# Antibody Fv variants against a ParE-like toxin domain-containing protein

The target was a ParE-like toxin domain-containing protein: MKPRIPKKISAKAEVVLCAYRAGQAKPHRTYQHKYLTLPITPWWRYLSKDDGTTWRLMSHETYNGEIKKYYGR

The starting Fv, numbered sequentially along each chain, was: VH: QVQLVQSGAEVKKPGASVKVSCKASGYTFKDQAIHWVRQAPGQGLEWMGYIDAGSGYTKYAQNFQDRVTMTRDTSISTAYMELSRLRSDDTAVYYCARLSPDTGSTALGYWGQGTTVTVSS VL: DIVMSQSPSSLSASVGDRVTITCKSSQSLYFSQDGKNYLAWYQQKPGKSPKLLIYWASTRQSGVPDRFSGSGSGTDFTLTISSLQPEDFATYYCQQSVDGATFGQGTKLEIK

Computed backbone of the complex, before any changes:
Amino acid sequence: MKPRIPKKISAKAEVVLCAYRAGQAKPHRTYQHKYLTLPITPWWRYLSKDDGTTWRLMSHETYNGEIKKYYGR
Amino acid sequence: QVQLVQSGAEVKKPGASVKVSCKASGYTFKDQAIHWVRQAPGQGLEWMGYIDAGSGYTKYAQNFQDRVTMTRDTSISTAYMELSRLRSDDTAVYYCARLSPDTGSTALGYWGQGTTVTVSS
Amino acid sequence: DIVMSQSPSSLSASVGDRVTITCKSSQSLYFSQDGKNYLAWYQQKPGKSPKLLIYWASTRQSGVPDRFSGSGSGTDFTLTISSLQPEDFATYYCQQSVDGATFGQGTKLEIK
């Protein structure tokens, strides 16, 4: 079963992504992997691992795990 | 190749409305916003707002907030801009535009040919 | 609203001249998160659509000749044409993309 994202968060996330697609929202880069991220609220973020081609909406906890992953050494 | 093709010239009387179309091709229409920019004769460029083609979300420039409506029809890859309660100072060339093709660009790299709207009594 | 001011409003010059056009914004266009200034420059000839020249203050769009360069940061920006060619006589606009997409009022570059 997919995790439920609050409807208010999904609506706000859509506005942020629309702004990004219009050149109006400025993404940040993560320190380690240089992924792009768009904040939605303190507890929800978009993350892109492919320089803005695809975006995944996730909780802050999931985001912290994703940006700290190691892919081989 | 990306193309934006606009509808033909319009002549309107004050108080009327005008609806300009912008047909997109050469890319996935729903993935991009369409911006609208106008230019009065002998004047500079004036940004009017944008519509996100996928969701239909709009943001309007403050000066146009109460008179402009932007829509789109994704089945024919076409964006529309409607300006109501026309006045003579709305006489201008109206452009549609979209961002340059790569992610991270915030500049308008693709422009329609422009649609002349003349408002006269 | 972010106000964009260009100077000069018009400029007369000869082929081969170096020309400089300035643009000032009422708010900073710099974002430390990505190190970018969200300013673009456009060229427009009579009866034609605008053509993108420069984005992120100093990055040339593909196909734009090397004689066009952009510089500046924060609130003060400059477009320089290092050796003016006959096809460069046009009107030039700066544009911010921080909040909306407002344009400067334009600089008309004419042949002397």

All structures and effects on binding were computed by a predictive model rather than measured.

## Heavy-chain p.Ala33Gly/light-chain p.Val98Leu

This pair of changes was predicted to destabilize the complex greatly. Heavy-chain Ala33 in CDR-H1 had rested against target Ala22, while light-chain Val98 in CDR-L3 had only grazed target Gln24 and Lys26. The variant could not be placed reliably. Glycine may have removed a useful methyl contact, but neither change was tested alone.

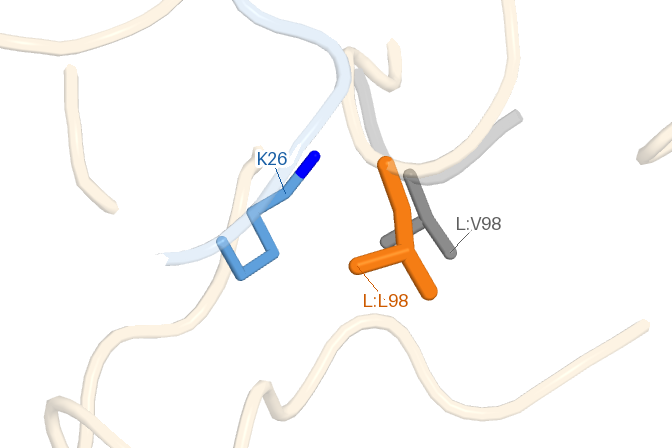
Light-chain p.Val98Leu is overlaid on the earlier pose near target Lys26, with the old side chain gray, the new one orange and the target blue. Each close-up shows one of several predicted models, with close polar atoms joined by dashes; the text counts only contacts that most of the models share.

## Heavy-chain p.Asp52Asn/p.Gly104Asp/light-chain p.Tyr38Phe

Predicted binding was sharply reduced by these changes, and no dependable pose emerged. Heavy-chain Asp52 in CDR-H2 had contacted target Cys18 and formed a salt bridge with target Arg21, which neutral asparagine cannot reproduce. That loss was a plausible cause, although light-chain Tyr38 beside target Lys26 also lost its hydroxyl, and heavy-chain position 104, previously without a stable contact, gained a charge.

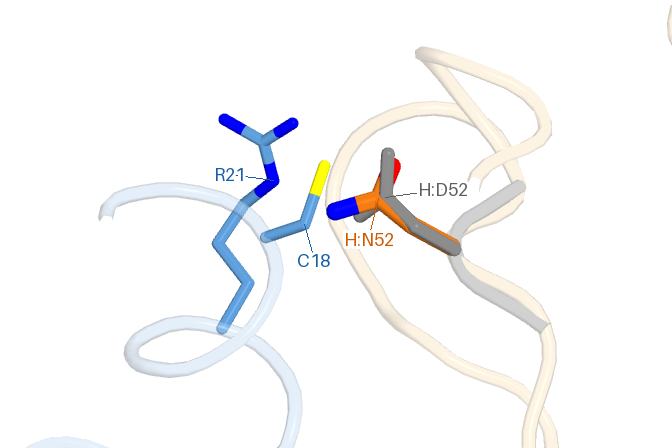
Heavy-chain p.Asp52Asn is superimposed on the earlier pose beside target Cys18 and Arg21.

## Heavy-chain p.Ser55Asn/p.Thr103Pro

These changes left predicted binding essentially unchanged. Heavy-chain Asn55 hydrogen-bonded to target Glu14, which serine had only brushed, and heavy-chain Pro103 just reached target Asp51. Light-chain Phe31 also gained contact with target His28. The added contacts brought no evident net benefit, and the variant was not kept.

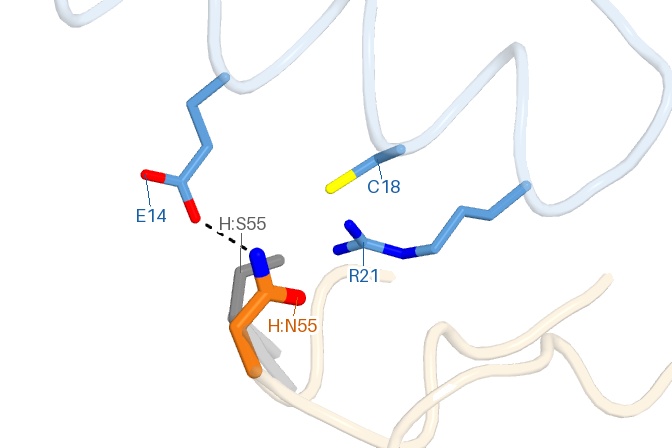
Heavy-chain p.Ser55Asn is shown with target Glu14, Cys18 and Arg21.

## Heavy-chain p.Ala33Glu

Glutamate at this position was computed to be highly unfavorable. The original alanine had sat directly against Ala22 in the target helix. No reliable pose was obtained, but a longer, charged side chain probably fitted poorly against this small nonpolar partner.

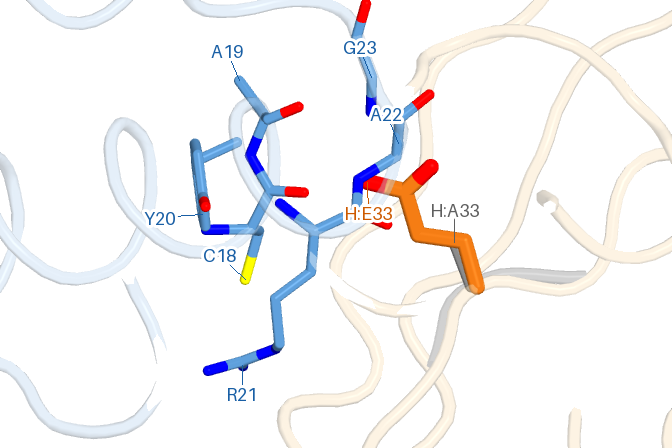
Heavy-chain p.Ala33Glu is overlaid on the earlier pose beside target Cys18 through Gly23.

## Heavy-chain p.Leu99Asp/p.Thr106Gly/light-chain p.Gln33Asn

This variant was predicted to bind far more weakly. In CDR-H3, heavy-chain Leu99 had covered target Ala22 and Gly23, and heavy-chain Thr106 had met the same glycine. Light-chain Gln33 had lain against target His28. With all these contact positions altered and the new pose uncertain, the variant did not reveal each change's contribution.

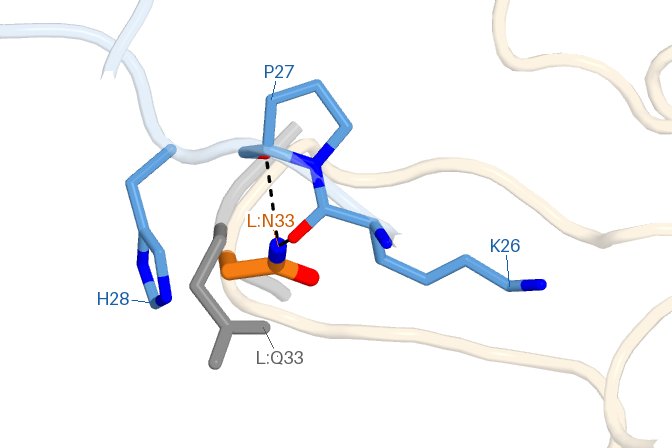
Light-chain p.Gln33Asn is shown with target Lys26, Pro27 and His28.

## Heavy-chain p.Tyr57Phe/light-chain p.Tyr38Ile/p.Gly100Gln

Together, these changes were expected to reduce affinity severely. Heavy-chain Tyr57 had covered target Val15 and Cys18, light-chain Tyr38 had flanked target Lys26, and light-chain Gly100 had made a backbone hydrogen bond to target Gln24. The new contacts were unresolved. Removing a ring beside the lysine or restricting the glycine backbone could have contributed, as could the lost heavy-chain hydroxyl.

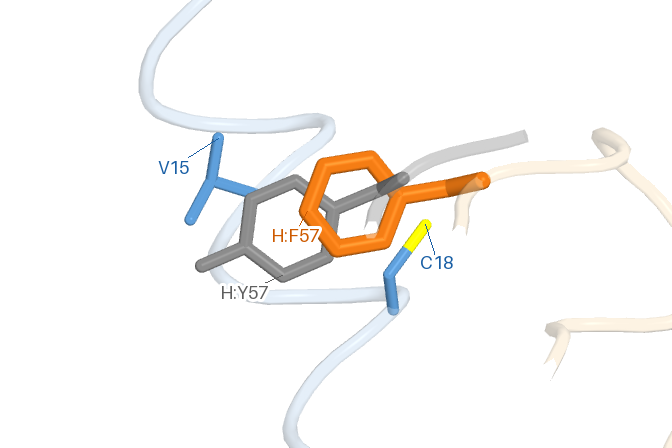
Heavy-chain p.Tyr57Phe appears beside target Val15 and Cys18.

## Heavy-chain p.Ser55Asn/p.Thr103Ile/light-chain p.Tyr38Asp

This combination was computed to be unfavorable and gave no trustworthy pose. The two heavy-chain positions had made little or no contact, so suspicion fell on light-chain Tyr38 in CDR-L1. Although aspartate could in principle attract target Lys26, it lacks the broad ring that had supported that residue.

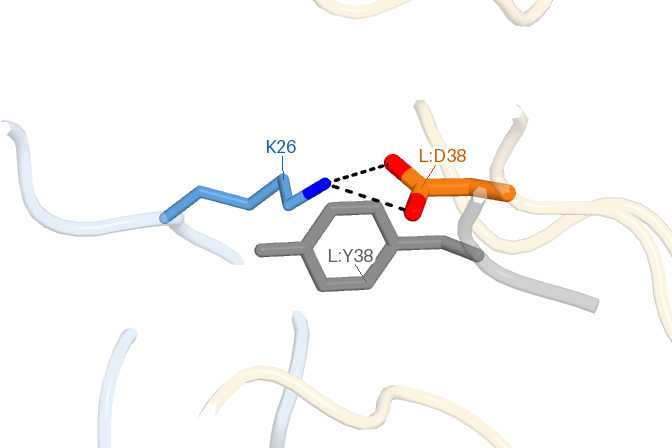
Light-chain p.Tyr38Asp is shown with target Lys26.

## Heavy-chain p.Leu99Asp

On its own, this change was predicted to destabilize the complex strongly. Leucine had contacted target Ala22 and Gly23, neither of which offers a compensating charge. The pose was uncertain, but the cost of burying a carboxylate there was a likely explanation.

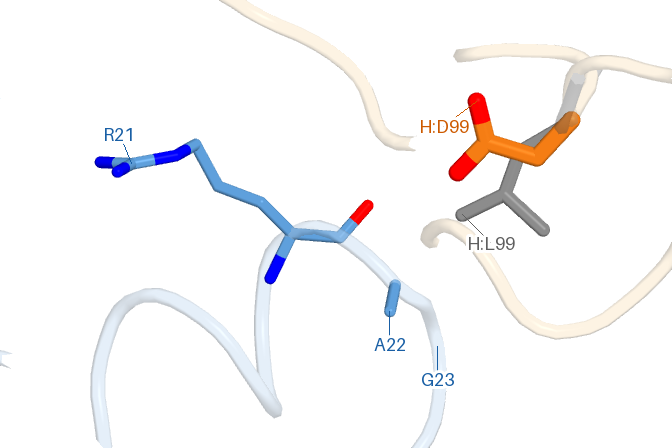
Heavy-chain p.Leu99Asp is superimposed on the earlier pose near target Arg21, Ala22 and Gly23.

## Heavy-chain p.Leu99Glu/light-chain p.Phe31Gln

Predicted binding was greatly reduced for this pair, which could not be positioned with confidence. Like aspartate, glutamate presumably brought an unpaired charge toward target Ala22 and Gly23. Removing the light-chain Phe31 ring from beside target Lys26 may have added to the penalty.

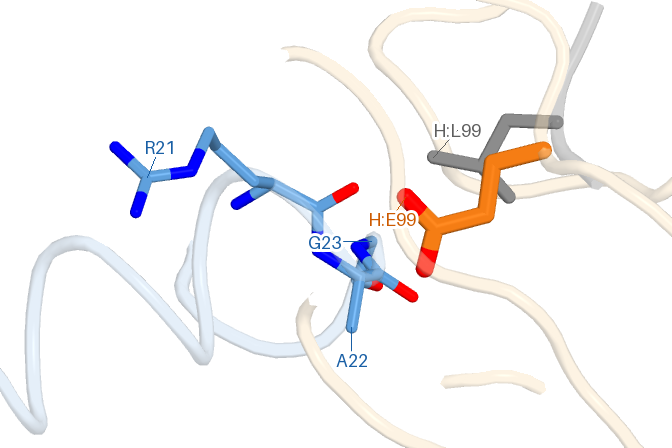
Heavy-chain p.Leu99Glu is overlaid on the earlier pose near target Arg21, Ala22 and Gly23.

## Heavy-chain p.Gln32Glu/p.Ala33Ile/light-chain p.Gly100Tyr

With these changes, the Fv was predicted to bind much more weakly. Heavy-chain Gln32 had only skimmed target Arg21, whereas heavy-chain Ala33 and light-chain Gly100 had directly engaged target Ala22 and Gln24, respectively. Enlarging both small residues may have crowded the interface, though no reliable pose was available to confirm it.

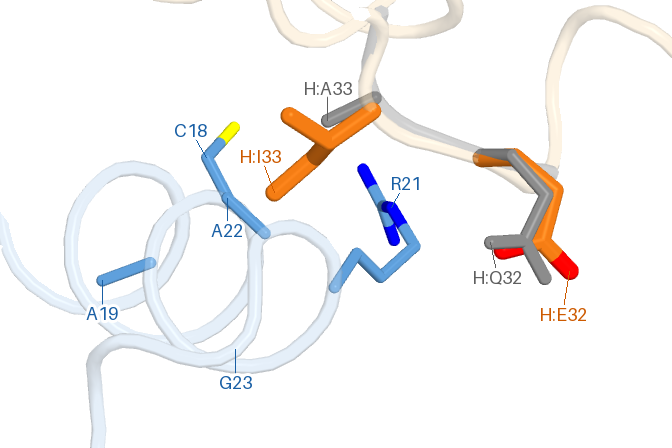
Heavy-chain p.Gln32Glu/p.Ala33Ile is laid over the earlier pose beside target Cys18, Arg21 and Ala22.

## Heavy-chain p.Ala33Trp/p.Gly104Trp/light-chain p.Ser97His

These changes were computed to be very unfavorable, leaving the binding geometry undefined. Tryptophan was probably too large for the space heavy-chain Ala33 had occupied against target Ala22. Its effect could not be separated from added bulk at heavy-chain position 104 or from replacing light-chain Ser97, which had formed a backbone hydrogen bond to target Lys26.

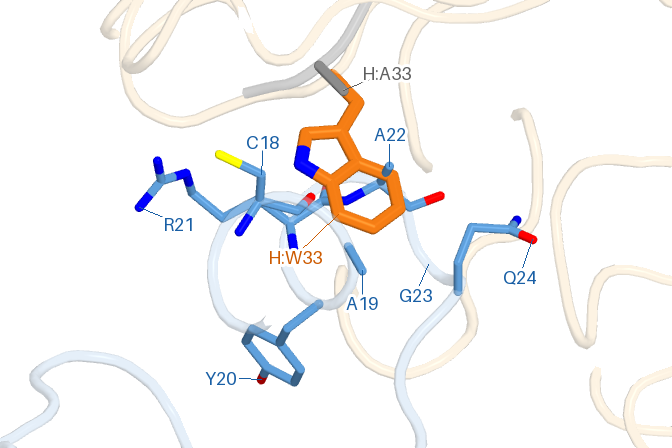
Heavy-chain p.Ala33Trp is overlaid on the earlier pose beside target Cys18 through Gln24.

## Heavy-chain p.Tyr57Glu/p.Thr103Ser

This pair was expected to reduce affinity greatly, and its pose was unreliable. Because heavy-chain Thr103 had lacked a consistent partner, the likelier cause lay in CDR-H2, where a carboxylate replaced the ring covering nonpolar target Val15 and Cys18.

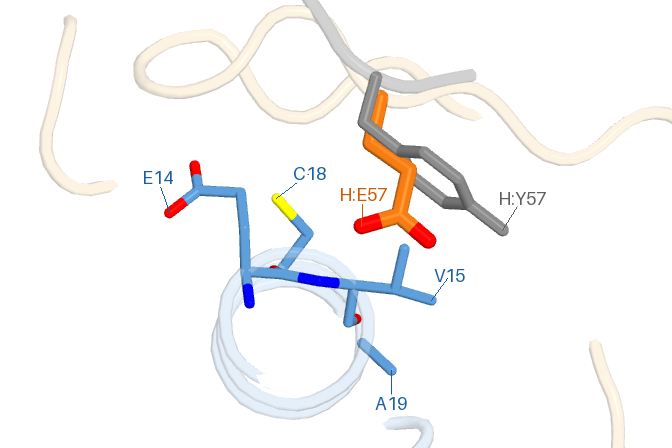
Heavy-chain p.Tyr57Glu is superimposed on the earlier pose near target Glu14, Val15, Cys18 and Ala19.

## Heavy-chain p.Thr103Leu

Leucine here was computed to be roughly neutral. It settled against target Asp51, whereas threonine had made no stable contact, and light-chain Phe31 gained contact with target His28. These additions apparently contributed little, and the starting Fv remained the best design so far.

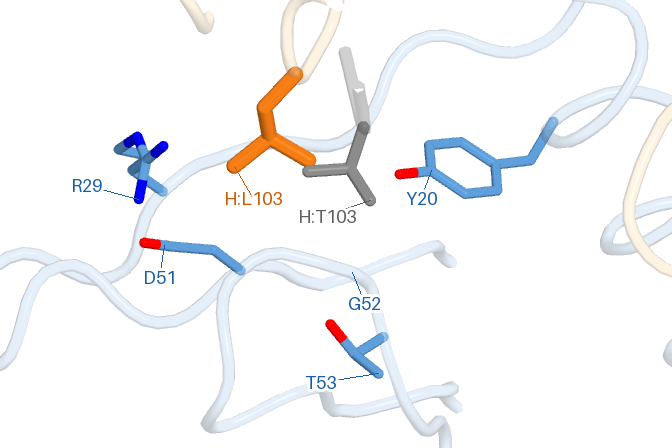
Heavy-chain p.Thr103Leu is shown with target Tyr20, Arg29 and Asp51.

## Heavy-chain p.Gly54Lys

Lysine at this CDR-H2 position was predicted to stabilize the complex. Glycine had no consistent contact, but lysine lay along target Arg21, and heavy-chain Ala33 gained a backbone-to-backbone hydrogen bond with that arginine. These gains apparently outweighed bringing two positive charges together. The variant became the best design so far.

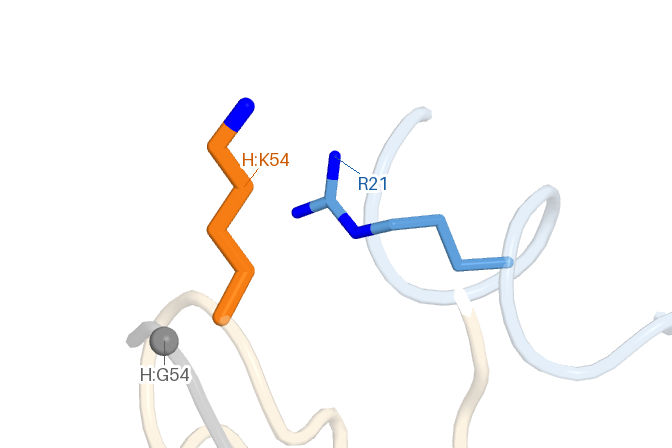
Heavy-chain p.Gly54Lys appears beside target Arg21.

## Heavy-chain p.Leu99Asn/p.Thr103Leu/light-chain p.Ala101Val

Added to the lysine variant, these changes improved predicted binding and were all carried forward. Heavy-chain Asn99 touched target Ala22 and Gly23 more lightly than leucine had. Heavy-chain position 103 exchanged marginal contacts with target Arg29 and Asp51 for one with target Gly23. Light-chain Val101 grazed target Gln24, and light-chain Gln33 regained contact with target His28.

These modest shifts did not readily explain the gain. The tolerance of asparagine did suggest that the acidic changes at heavy-chain position 99 had suffered more from charge than from losing leucine.

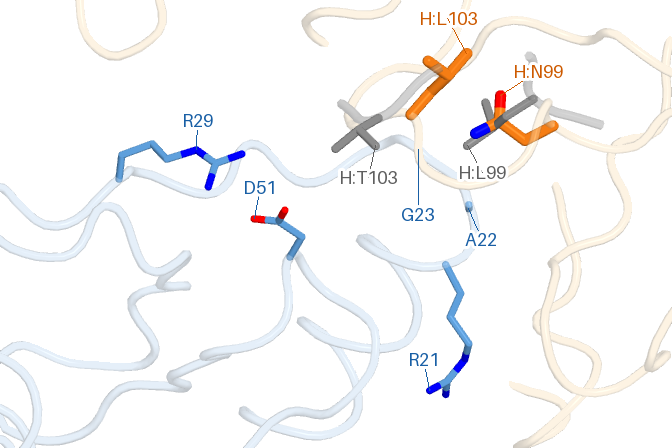
Heavy-chain p.Leu99Asn/p.Thr103Leu is shown with target Arg21, Ala22, Gly23, Arg29 and Asp51.

## Heavy-chain p.Lys54Tyr/light-chain p.Val98Tyr

This variant was predicted to bind more tightly and became the best design so far. Heavy-chain Tyr54 preserved the contact with target Arg21 without the neighboring positive charge. Light-chain Tyr98 kept valine's backbone hydrogen bond to target Lys26 and added packing against it, although light-chain Gln33 lost its contact with target His28. Aromatic rings suit long cationic side chains, so either tyrosine, or both, may have helped.

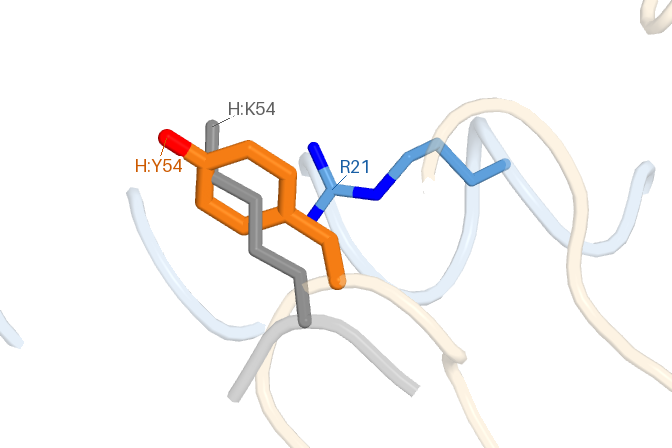
Heavy-chain p.Lys54Tyr is shown with target Arg21.

## Heavy-chain p.Tyr57Val

Valine at this position was expected to reduce affinity and was not retained. It still contacted target Cys18 but no longer reached target Val15. Nonpolar character alone thus seemed insufficient without the size to span both helical residues.

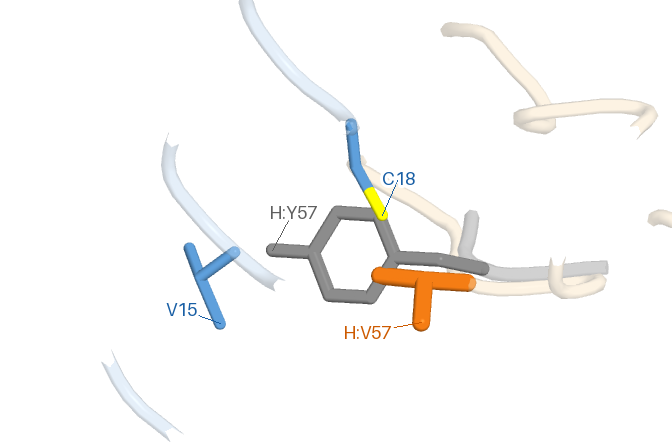
Heavy-chain p.Tyr57Val appears beside target Val15 and Cys18.

## The final design

The best design overall had this sequence: VH: QVQLVQSGAEVKKPGASVKVSCKASGYTFKDQAIHWVRQAPGQGLEWMGYIDAYSGYTKYAQNFQDRVTMTRDTSISTAYMELSRLRSDDTAVYYCARNSPDLGSTALGYWGQGTTVTVSS VL: DIVMSQSPSSLSASVGDRVTITCKSSQSLYFSQDGKNYLAWYQQKPGKSPKLLIYWASTRQSGVPDRFSGSGSGTDFTLTISSLQPEDFATYYCQQSYDGVTFGQGTKLEIK

It carried heavy-chain p.Gly54Tyr/p.Leu99Asn/p.Thr103Leu and light-chain p.Val98Tyr/p.Ala101Val. It was predicted to bind far more tightly than the start, with moderate confidence in the modelled interface. Here, heavy-chain Leu103 rested against target Tyr20 and Arg21.

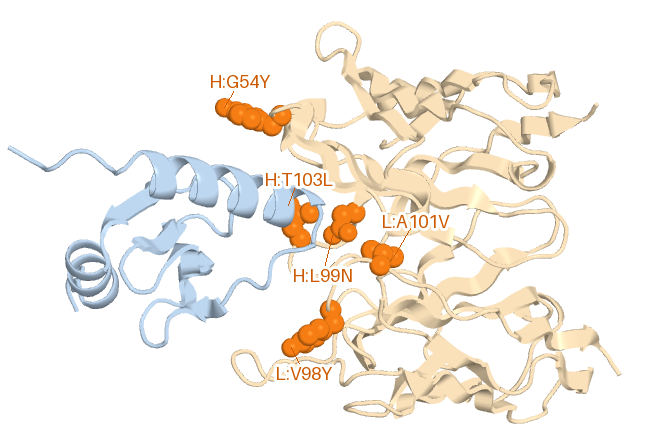
The whole final complex is shown with the target pale blue, the binder pale orange and side chains differing from the start as orange spheres.

## What the predictions favored

Along the target helix, the predictions favored heavy-chain Tyr57 spanning target Val15 and Cys18, with acidic heavy-chain Asp52 and a large side chain at heavy-chain position 54, tyrosine in the best design, engaging target Arg21. Target Ala22 was met by small heavy-chain Ala33, alongside heavy-chain His35 and Tyr50, two residues that were never varied.

Along the adjoining loop, the favored design used heavy-chain Thr106 for hydrogen bonds to target Ala22, Gly23 and Gln24, and light-chain Gly100 for a backbone bond to the same glutamine. Aromatic light-chain Phe31, Tyr38 and Tyr98 surrounded target Lys26.

The predictions argued most directly against acidic residues at heavy-chain positions 33 and 99 and against shortening heavy-chain Tyr57. On the weaker evidence of combined changes, they also disfavored other replacements of heavy-chain Ala33, neutralizing heavy-chain Asp52, enlarging light-chain Gly100, and replacing light-chain Phe31 or Tyr38.